The surface covered by the nanobody was a largely nonpolar patch, made of an N-terminal strand and turn, parts of several helices, and the loops that follow them. It belonged to a dual specificity protein phosphatase family protein from a Deltaproteobacteria bacterium. All structures and outcomes described here were computed, and none has been verified by experiment.

Target sequence, possibly one domain of the protein: MREVAPGIFIDGTLNKVCLYPEVNDDTAVIHAAKDPCHRKRLGYTTRGAPKDHPHEHSLREGRHLILNMVDAPEPRYFLPLMFHQARDFAAEHRAQGRALIIHCNEGRSRSTSLALVILATSGALPSASYAEARAAYTALDPLYAPNDGVRLFLETHWAQVCGVYDVDSAVTT

Starting nanobody: QVQLQESGGGLVQAGGSLRLSCAASGSLSSNYIMGWYRQAPGKQREFVAISGETTTYEAGSVKGRFTISRDNAKNTVYLQMNSLEPEDTAVYYCNVLDMFGIYWGQGTQVTVSA

Modelled complex:
């Protein structure tokens, strides 16, 4: 486990237990791992989660957010809602003084990409482009090593991931 | 509650230097990150630099001319600006990120005349 920003921790070893790790009451956790975390919590034995399940993509339980995130090789397997929910969850719990643990299977790609987006959208990192945010994040966390799927997703969907509710849903002119 | 006070702005001739300071007061969590942003009239706010306790990063547009540094004992961040150009004219904002959130200063004006 490593602290990449004040109160934000990356871990790649929690996948062994992928039970809600018992940390003190001042901690919230994002589980950025379909296997074993999302699978165990929903209880499916099929290759993927049941289609159209209310929690097919994500589940929030108290101080835990569980994302159906696979470190897939192509960008089409990533959803902007995963990043939006991580941003909202982080903002809520950090405002209450809780430390945030974000984990995936290796602590290099999925969890760090979520941390990068959380920091960029908070104003702590540049948010004009993924390339600029990545350069600044890598200075804070040199272990950042996104696989091609999430990297290409962030390169092509950066504005959607960072903003926005989209201007379209808020625009009146 | 965290308050930020920027200082050191002003009018300077092109090629000159300024040093900005930003002091944080109030209750800060450990491992906080401080940064500098700037906003020119009619433009969006632009990232300039960040400093963690032992790490720094300056934006590519200012690298080699601007240097961020930090006095951890005073909770103060500095921006040394050298070889200033008219396009560096902006309001410069300090921020601090701690575990509760991000806090912004009121800004200090930097004006670089040709």
């Amino acid at each position: 486990m490593r602290e990449v920003a004040p109160g934000i921790f990356i871990d790649g070893t929690l996948n062994k237990v992928c039970l809600y790790p018992e940390v003190n009451d001042d901690t919230a956790v994002i589980h950025a791992a379909k296997d074993p975390c999302h699978r165990k919590r929903l209880g499916y034995t099929t290759r993927g989660a049941p289609k159209d399940h209310p929690h097919e993509h994500s589940l929030r339980e108290g101080r835990h957010l569980i994302l159906n995130m696979v470190d897939a090789p192509e960008p089409r397997y990533f959803l902007p809602l995963m990043f939006h929910q991580a941003r909202d969850f982080a903002a809520e719990h950090r405002a209450q003084g809780r430390a945030l643990i974000i984990h995936c299977n290796e602590g290099r790609s999925r969890s760090t990409s979520l941390a990068l987006v959380i920091l960029a959208t908070s104003g702590a990192l540049p948010s004009a482009s993924y390339a600029e945010a990545r350069a600044a994040y890598t200075a804070l966390d040199p272990l950042y090593a996104p696989n091609d799927g999430v990297r290409l997703f962030l390169e092509t969907h950066w504005a959607q991931v960072c903003g926005v509710y989209d201007v379209d849903s808020a625009v009146t002119t | 509650q965290v308050q930020l006070q920027e200082s050191g702005g002003g009018l300077v001739q092109a090629g000159g230097s300024l040093r900005l300071s930003c002091a944080a007061s109030g209750s800060l969590s450990s491992n906080y990150i401080m940064g500098w942003y700037r906003q020119a009239p009619g433009k969006q706010r632009e990232f300039v630099a960040i400093s963690g306790e032992t790490t720094t990063y300056e934006a590519g547009s200012v690298k080699g001319r601007f240097t961020i540094s930090r006095d951890n004992a005073k909770n103060t961040v500095y921006l040394q600006m050298n070889s200033l150009e008219p396009e560096d004219t902006a309001v410069y904002y300090c921020n601090v990120l701690d575990m509760f959130g991000i806090y912004w200063g009121q800004g200090t004006q930097v004006t670089v005349s040709a």

Residues are numbered sequentially along each chain, without an antibody numbering scheme. Every replacement was made in the binder, and each step was compared with the incumbent, the best design up to that point.

Model output for Ile50Val, Asp98Tyr and Met99Gln, the first step, indicated severely impaired binding. In CDR2, Ile50 had rested on the target's Leu140. In CDR3, Asp98 had hydrogen-bonded through its backbone to the target's Arg94, while Met99 lay against Arg98 and Ala99. The variant could not be placed reliably, and no single replacement could be blamed.

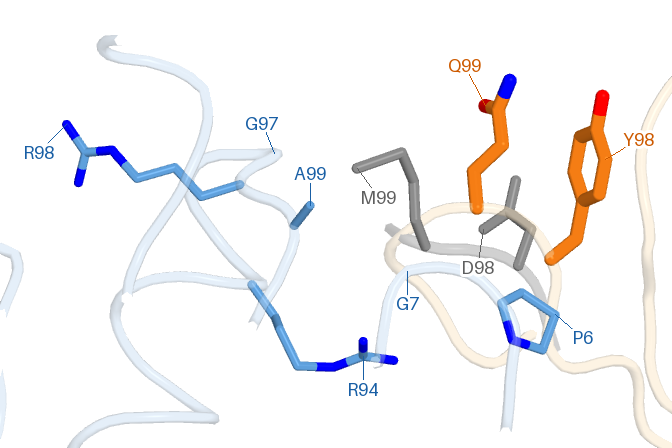
Met99Gln and Asp98Tyr near Arg94, Arg98 and Ala99, with old side chains in gray, new ones in orange and target residues in blue. In every panel, a dashed line is a polar contact in that particular model; only those that persist from model to model count as bonds in the text.

Following Asn31Ile, Thr55Tyr and Tyr57Trp, the complex was predicted to be far less stable. Asn31 of CDR1 had hydrogen-bonded to the target's Glu3, which an isoleucine side chain cannot do. In CDR2, Thr55 had grazed the target's Ala139 and Leu140, and Tyr57 had covered Ala135 and Ala136. The lost bond or the added bulk might have mattered, but no dependable pose emerged.

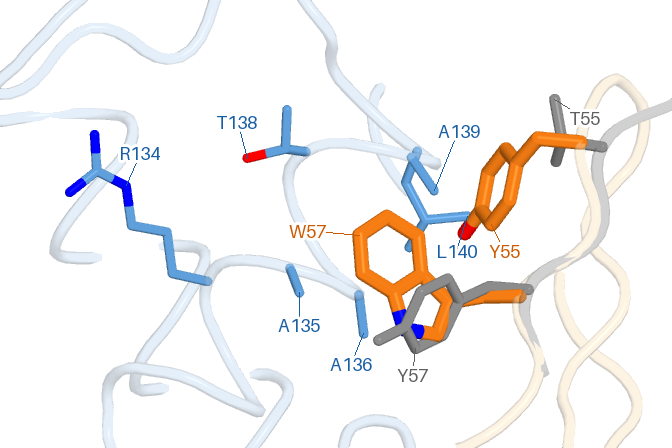
Tyr57Trp and Thr55Tyr, overlaid on the earlier pose beside target Ala135, Ala136 and Ala139.

Predicted binding, given Ile33Val alone, dropped steeply. This CDR1 isoleucine had bridged the target's Ala5, Pro6 and Leu140. Valine is only one carbon smaller, yet the binding mode became uncertain, suggesting that the starting interface depended on that reach.

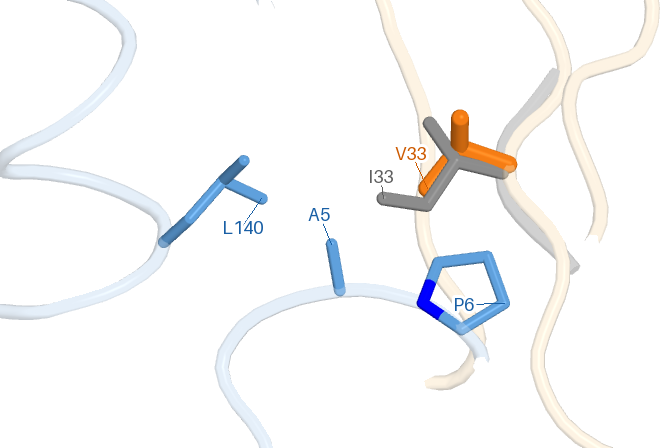
Ile33Val, overlaid on the earlier pose beside target Ala5, Pro6 and Leu140.

The model's output for Tyr57Gln was greatly weakened binding, with no trustworthy placement. The target's Ala135 and Ala136 form a low, nonpolar helix face, which a flat ring probably covered better than a flexible amide could.

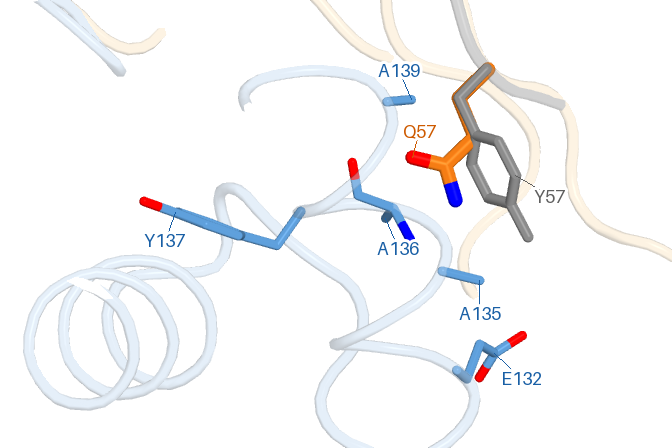
Tyr57Gln, overlaid on the earlier pose beside target Ala135 and Ala136.

After Thr55Asp, Tyr57Phe and Leu97Asp, the computed complex was much less stable and had no well-defined geometry. Leu97 of CDR3 had lain against the target's Pro6 and Ala124, where a carboxylate would be costly to bury. However, position 55 also gained a charge and position 57 lost its hydroxyl, so the cause remained open.

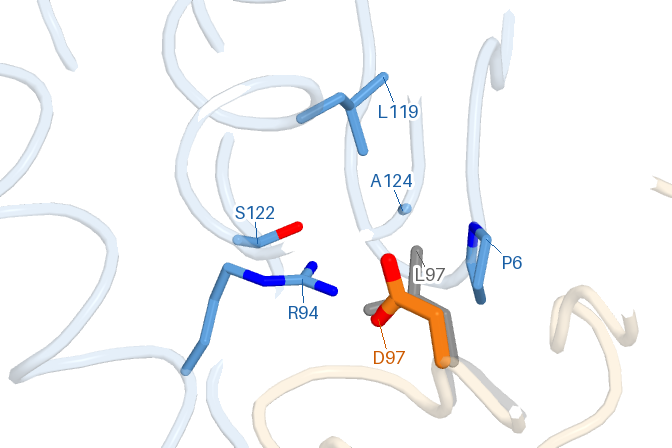
Leu97Asp, overlaid on the earlier pose beside target Pro6, Arg94 and Ala124.

With Leu97Arg, expected binding fell sharply, and the model found no convincing arrangement. Arginine brought a positive charge to the nonpolar site between the target's Pro6 and Ala124, close to Arg94. Both burial and repulsion could have counted against it.

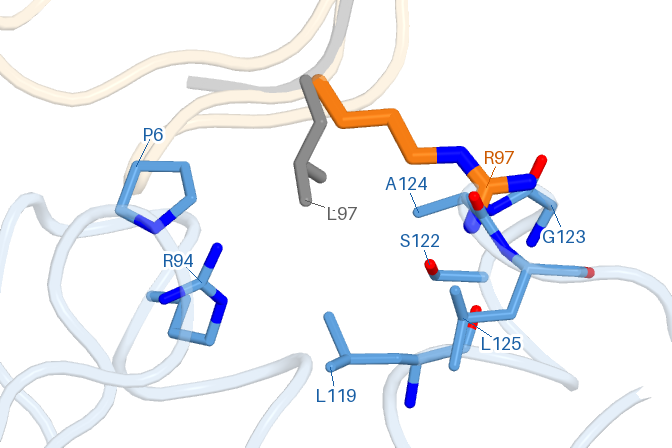
Leu97Arg, overlaid on the earlier pose beside target Pro6, Arg94 and Ala124.

For Leu97Phe, the model reported improved binding. The ring kept leucine's contacts with the target's Pro6 and Ala124 and extended to Arg94, Leu119 and Ser122, apparently filling a hollow that leucine had only partly occupied. The binder's framework Tyr37 gained a hydrogen bond to the backbone of target Leu125, although Ile33 drew away from Leu140 and Ile102 from Ala124. This variant became the incumbent.

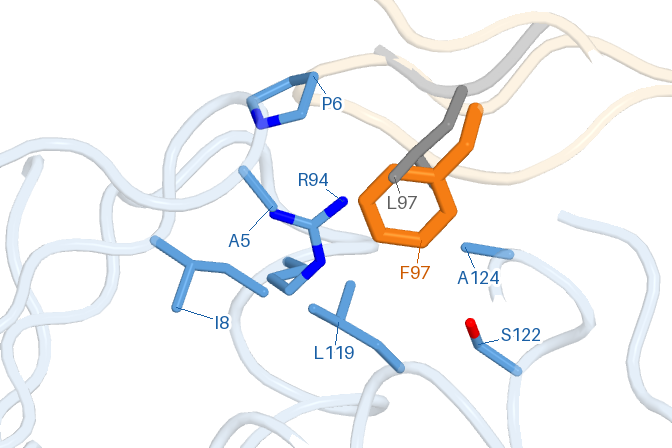
Leu97Phe among target Pro6, Arg94, Leu119, Ser122 and Ala124.

Following Tyr32Arg, Asn95Tyr and Phe100Ile, the modelled complex was more stable. Asn95 of CDR3 had hydrogen-bonded to the backbone of target Gly123, whereas tyrosine bonded to the backbone of Ala124 and also lay against that residue. Position 32 only brushed the target's Pro6 before and after, and Ile100 made lighter contact with Gly97 than phenylalanine had. Elsewhere, the binder's Thr55 gained a bond to the backbone of Ala139, and Phe97 left Ser122. This step alone could not apportion credit, and all three replacements passed into the new incumbent.

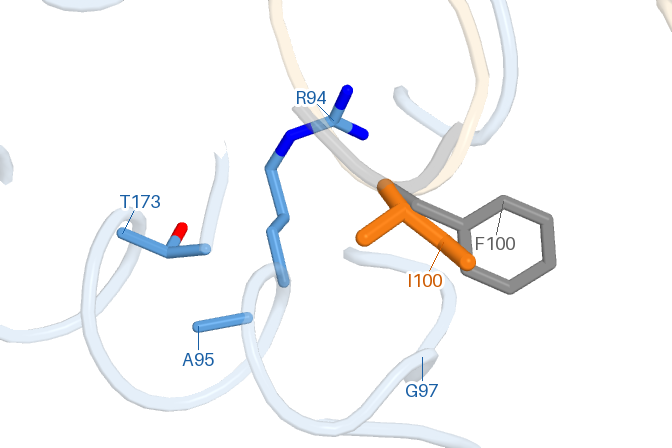
Phe100Ile near target Arg94 and Gly97.

Given Tyr95Leu, predicted binding declined drastically, and the pose became unreliable. Leucine lacks both the length and the hydroxyl of tyrosine, so it presumably could not reproduce the combined packing and hydrogen bond at the target's Ala124.

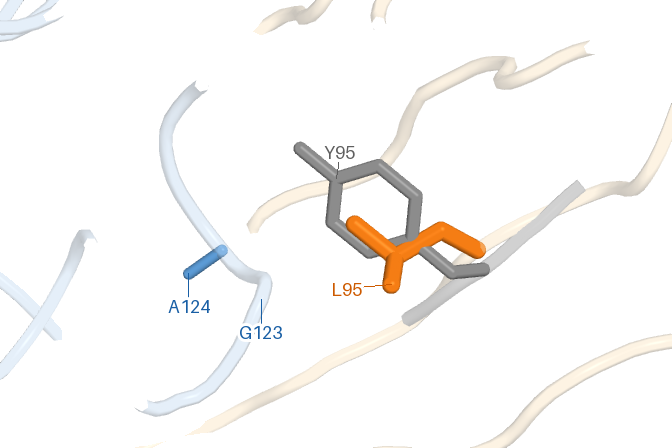
Tyr95Leu, overlaid on the earlier pose beside target Gly123 and Ala124.

Model output for Ser29Tyr, Gly52Val and Tyr103His showed heavily impaired binding. Val52 settled onto the target's Ala139 and Leu140, where glycine had hardly reached. However, Tyr29 lost serine's faint contact with Pro6, and His103 lost tyrosine's contact with Thr172. The binder's Asn31 also parted from Glu3 and Pro6, and Thr55 lost its bond to Ala139. New packing in one place thus came with losses across the interface.

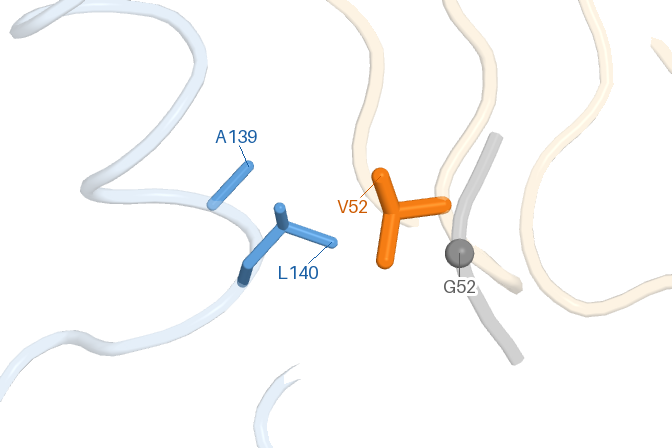
Gly52Val beside target Ala139 and Leu140.

After Asn31Asp, Ile33Ala and Asp98Glu, the complex was expected to be far less stable, and no clear pose remained. Asp31 put a negative charge where asparagine had bonded to the target's Glu3, and Ala33 removed much of the side chain covering Ala5 and Pro6. Both were plausible liabilities. Position 98 had held Arg94 through its backbone, so the role of glutamate was harder to judge.

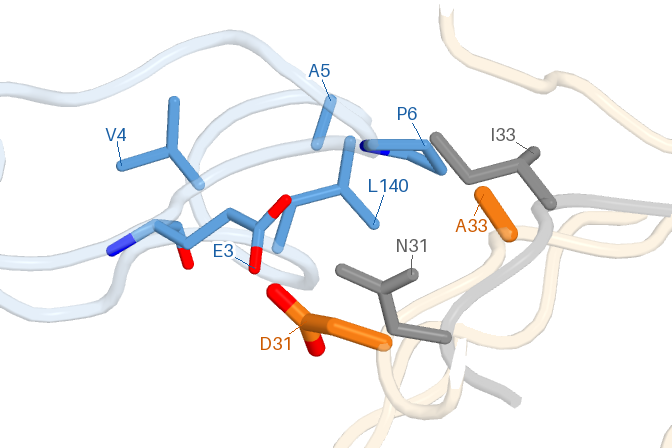
Asn31Asp and Ile33Ala near target Glu3, Ala5 and Pro6.

Computed binding, given Tyr57His, Met99Leu and Ile100Phe, stayed about level, and the incumbent was retained. His57 covered the target's Ala135 and Ala136 and added Ala139, consistent with this helix accepting a smaller ring. Leu99 moved to Pro6, giving up methionine's contacts with Gly7, Arg98 and Ala99 and its backbone bond to Arg94, while Phe100 rested on Gly97 again. Gains and losses may have cancelled.

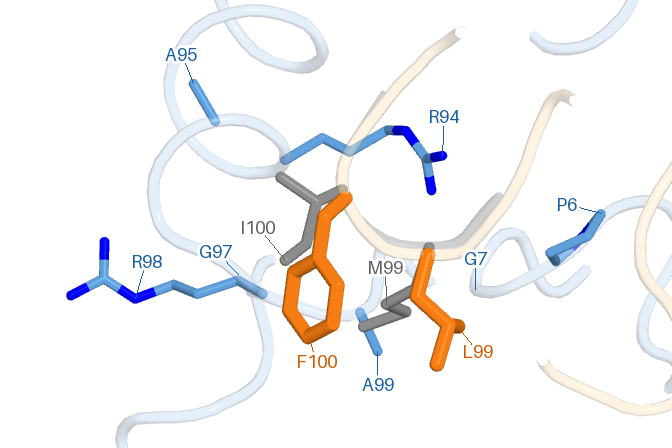
Met99Leu and Ile100Phe near target Pro6, Gly97, Arg98 and Ala99.

For Ile33Ala by itself, the model gave impaired binding. Alanine still met the target's Pro6 but no longer reached Ala5, and the binder's Asn31 lost its packing on Pro6. As with valine, shortening was unfavorable. The penalty was milder this time, perhaps because the incumbent now had better support elsewhere.

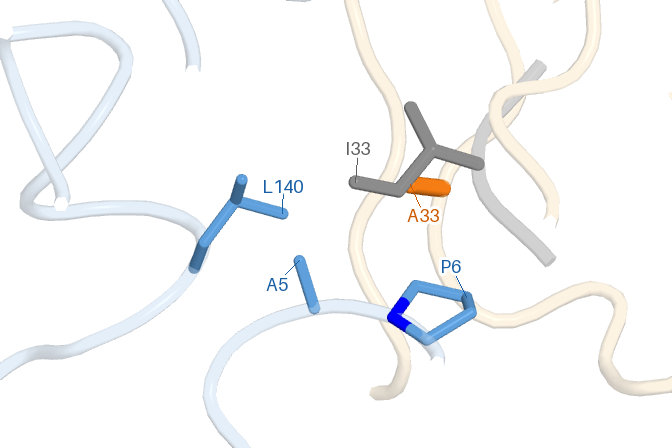
Ile33Ala beside target Ala5, Pro6 and Leu140.

Following Thr55Ser, Asp98Ser and Met99Gln, the predicted complex was about equally stable, and the incumbent stood. Ser55 kept the bond to the backbone of target Ala139, as a shared hydroxyl would allow. Ser98 kept the main-chain bond to Arg94, suggesting that the acidic side chain was dispensable. Gln99 retained contact with Gly7 and its own backbone bond to Arg94, while trading packing on Arg98 and Ala99 for a bond to the backbone of Gly97. Glutamine, also present in the first step, was therefore tolerable in this setting.

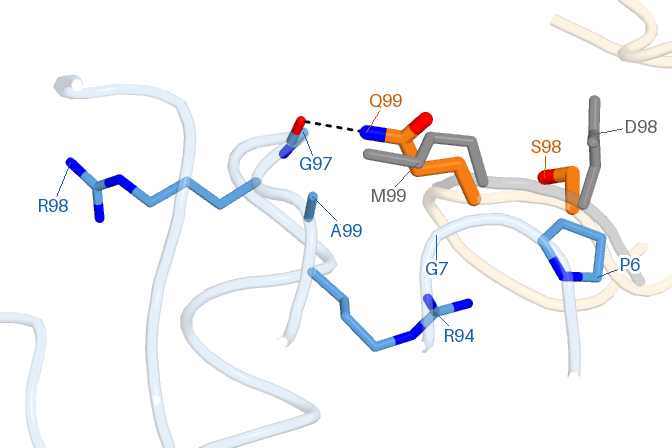
Met99Gln and Asp98Ser near target Gly7, Arg94 and Gly97.

With Arg32Thr, Tyr95Met and Tyr103Trp, modelled binding held roughly level, so none was carried forward. Thr32 skimmed the target's Pro6 as arginine had. Met95 still lay against Ala124, though without a hydrogen bond, perhaps because its long, flexible chain could reach where leucine's could not. Trp103 exchanged packing on Thr172 for a glancing contact with Thr173, and the binder's Thr55 lost its bond to Ala139. The contacts did not explain why these losses cost so little.

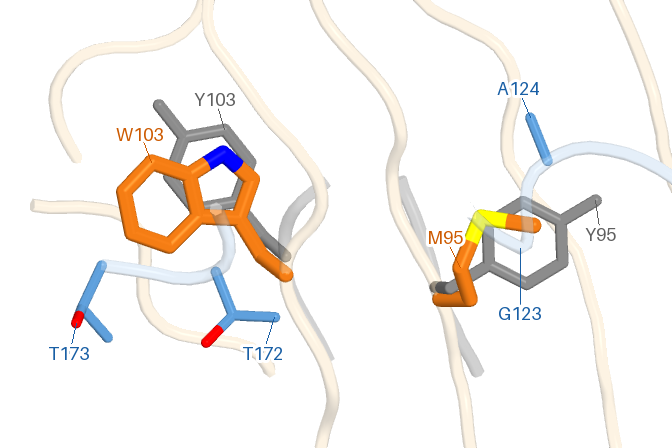
Tyr95Met and Tyr103Trp beside target Ala124, Thr172 and Thr173.

Model output for Tyr95Asn, a return to the starting residue, indicated weaker binding. Asparagine recovered its bond to the backbone of target Gly123 but gave up both the bond and the packing at Ala124. This isolated tyrosine as a contributor to the earlier gain from three joint replacements.

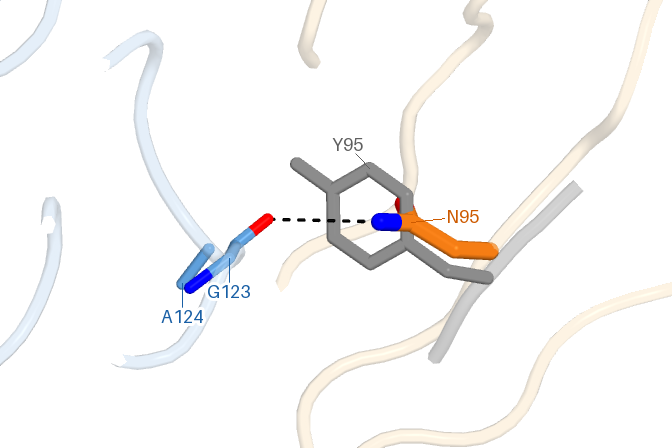
Tyr95Asn beside target Gly123 and Ala124.

After Tyr95Asp, the computed complex was far less stable and could not be positioned with confidence. Aspartate is as short as asparagine, but its charged side chain cannot donate a hydrogen bond. It probably paid to shed water beside the target's Gly123 and Ala124, with little in return.

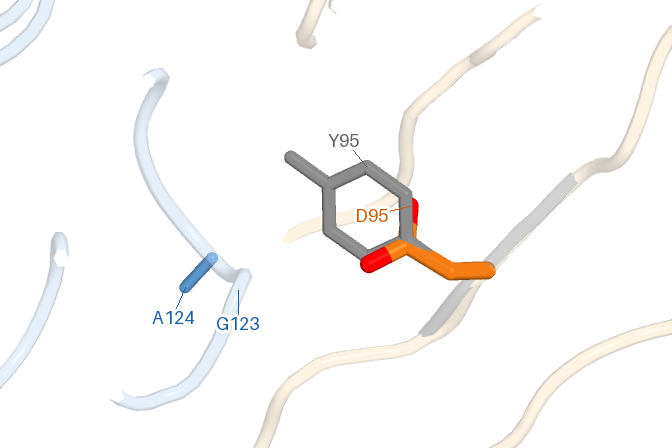
Tyr95Asp, overlaid on the earlier pose beside target Gly123 and Ala124.

The best design overall carried Tyr32Arg, Asn95Tyr, Leu97Phe and Phe100Ile. It was predicted to bind far better than the starting nanobody, with a confidently modelled interface.

Final sequence: QVQLQESGGGLVQAGGSLRLSCAASGSLSSNRIMGWYRQAPGKQREFVAISGETTTYEAGSVKGRFTISRDNAKNTVYLQMNSLEPEDTAVYYCYVFDMIGIYWGQGTQVTVSA

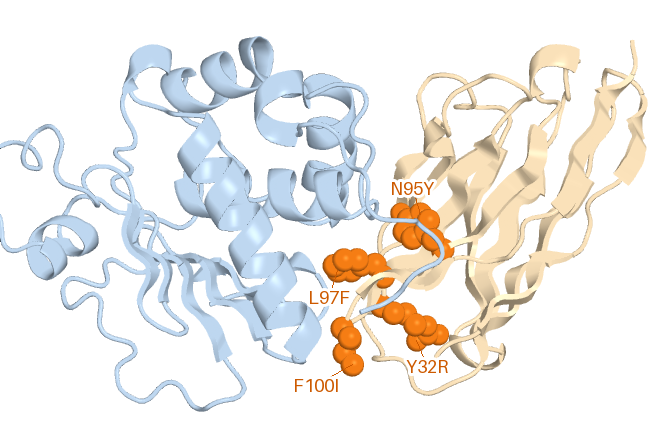
The whole final complex, with the target in pale blue, the binder in pale orange and side chains that differ from the start as orange spheres.

The predictions favored phenylalanine at binder position 97, seated among the target's Pro6, Ile8, Arg94, Leu119 and Ala124. At 95 they favored a long, neutral side chain reaching Ala124, with tyrosine the best supported and methionine tolerated in combination. They also favored full-length isoleucine at 33 over Ala5 and Pro6, and a ring at 57 over Ala135 and Ala136. Around these, the binder's Asn31 bonded to Glu3, Tyr37 to the backbone of the Gly123 to Leu125 loop, and the main chain of 98 and 99 to Arg94, while Phe47 and Ile50 covered Pro126 and Leu140.

Positions 32 and 100 appeared permissive, and serine at 55 and 98 and glutamine at 99 were accepted together. The predictions argued against charge at 95 or 97, leucine or asparagine at 95, shorter side chains at 33 and glutamine at 57. Replacing Asn31 also fared poorly, though it was never tested alone.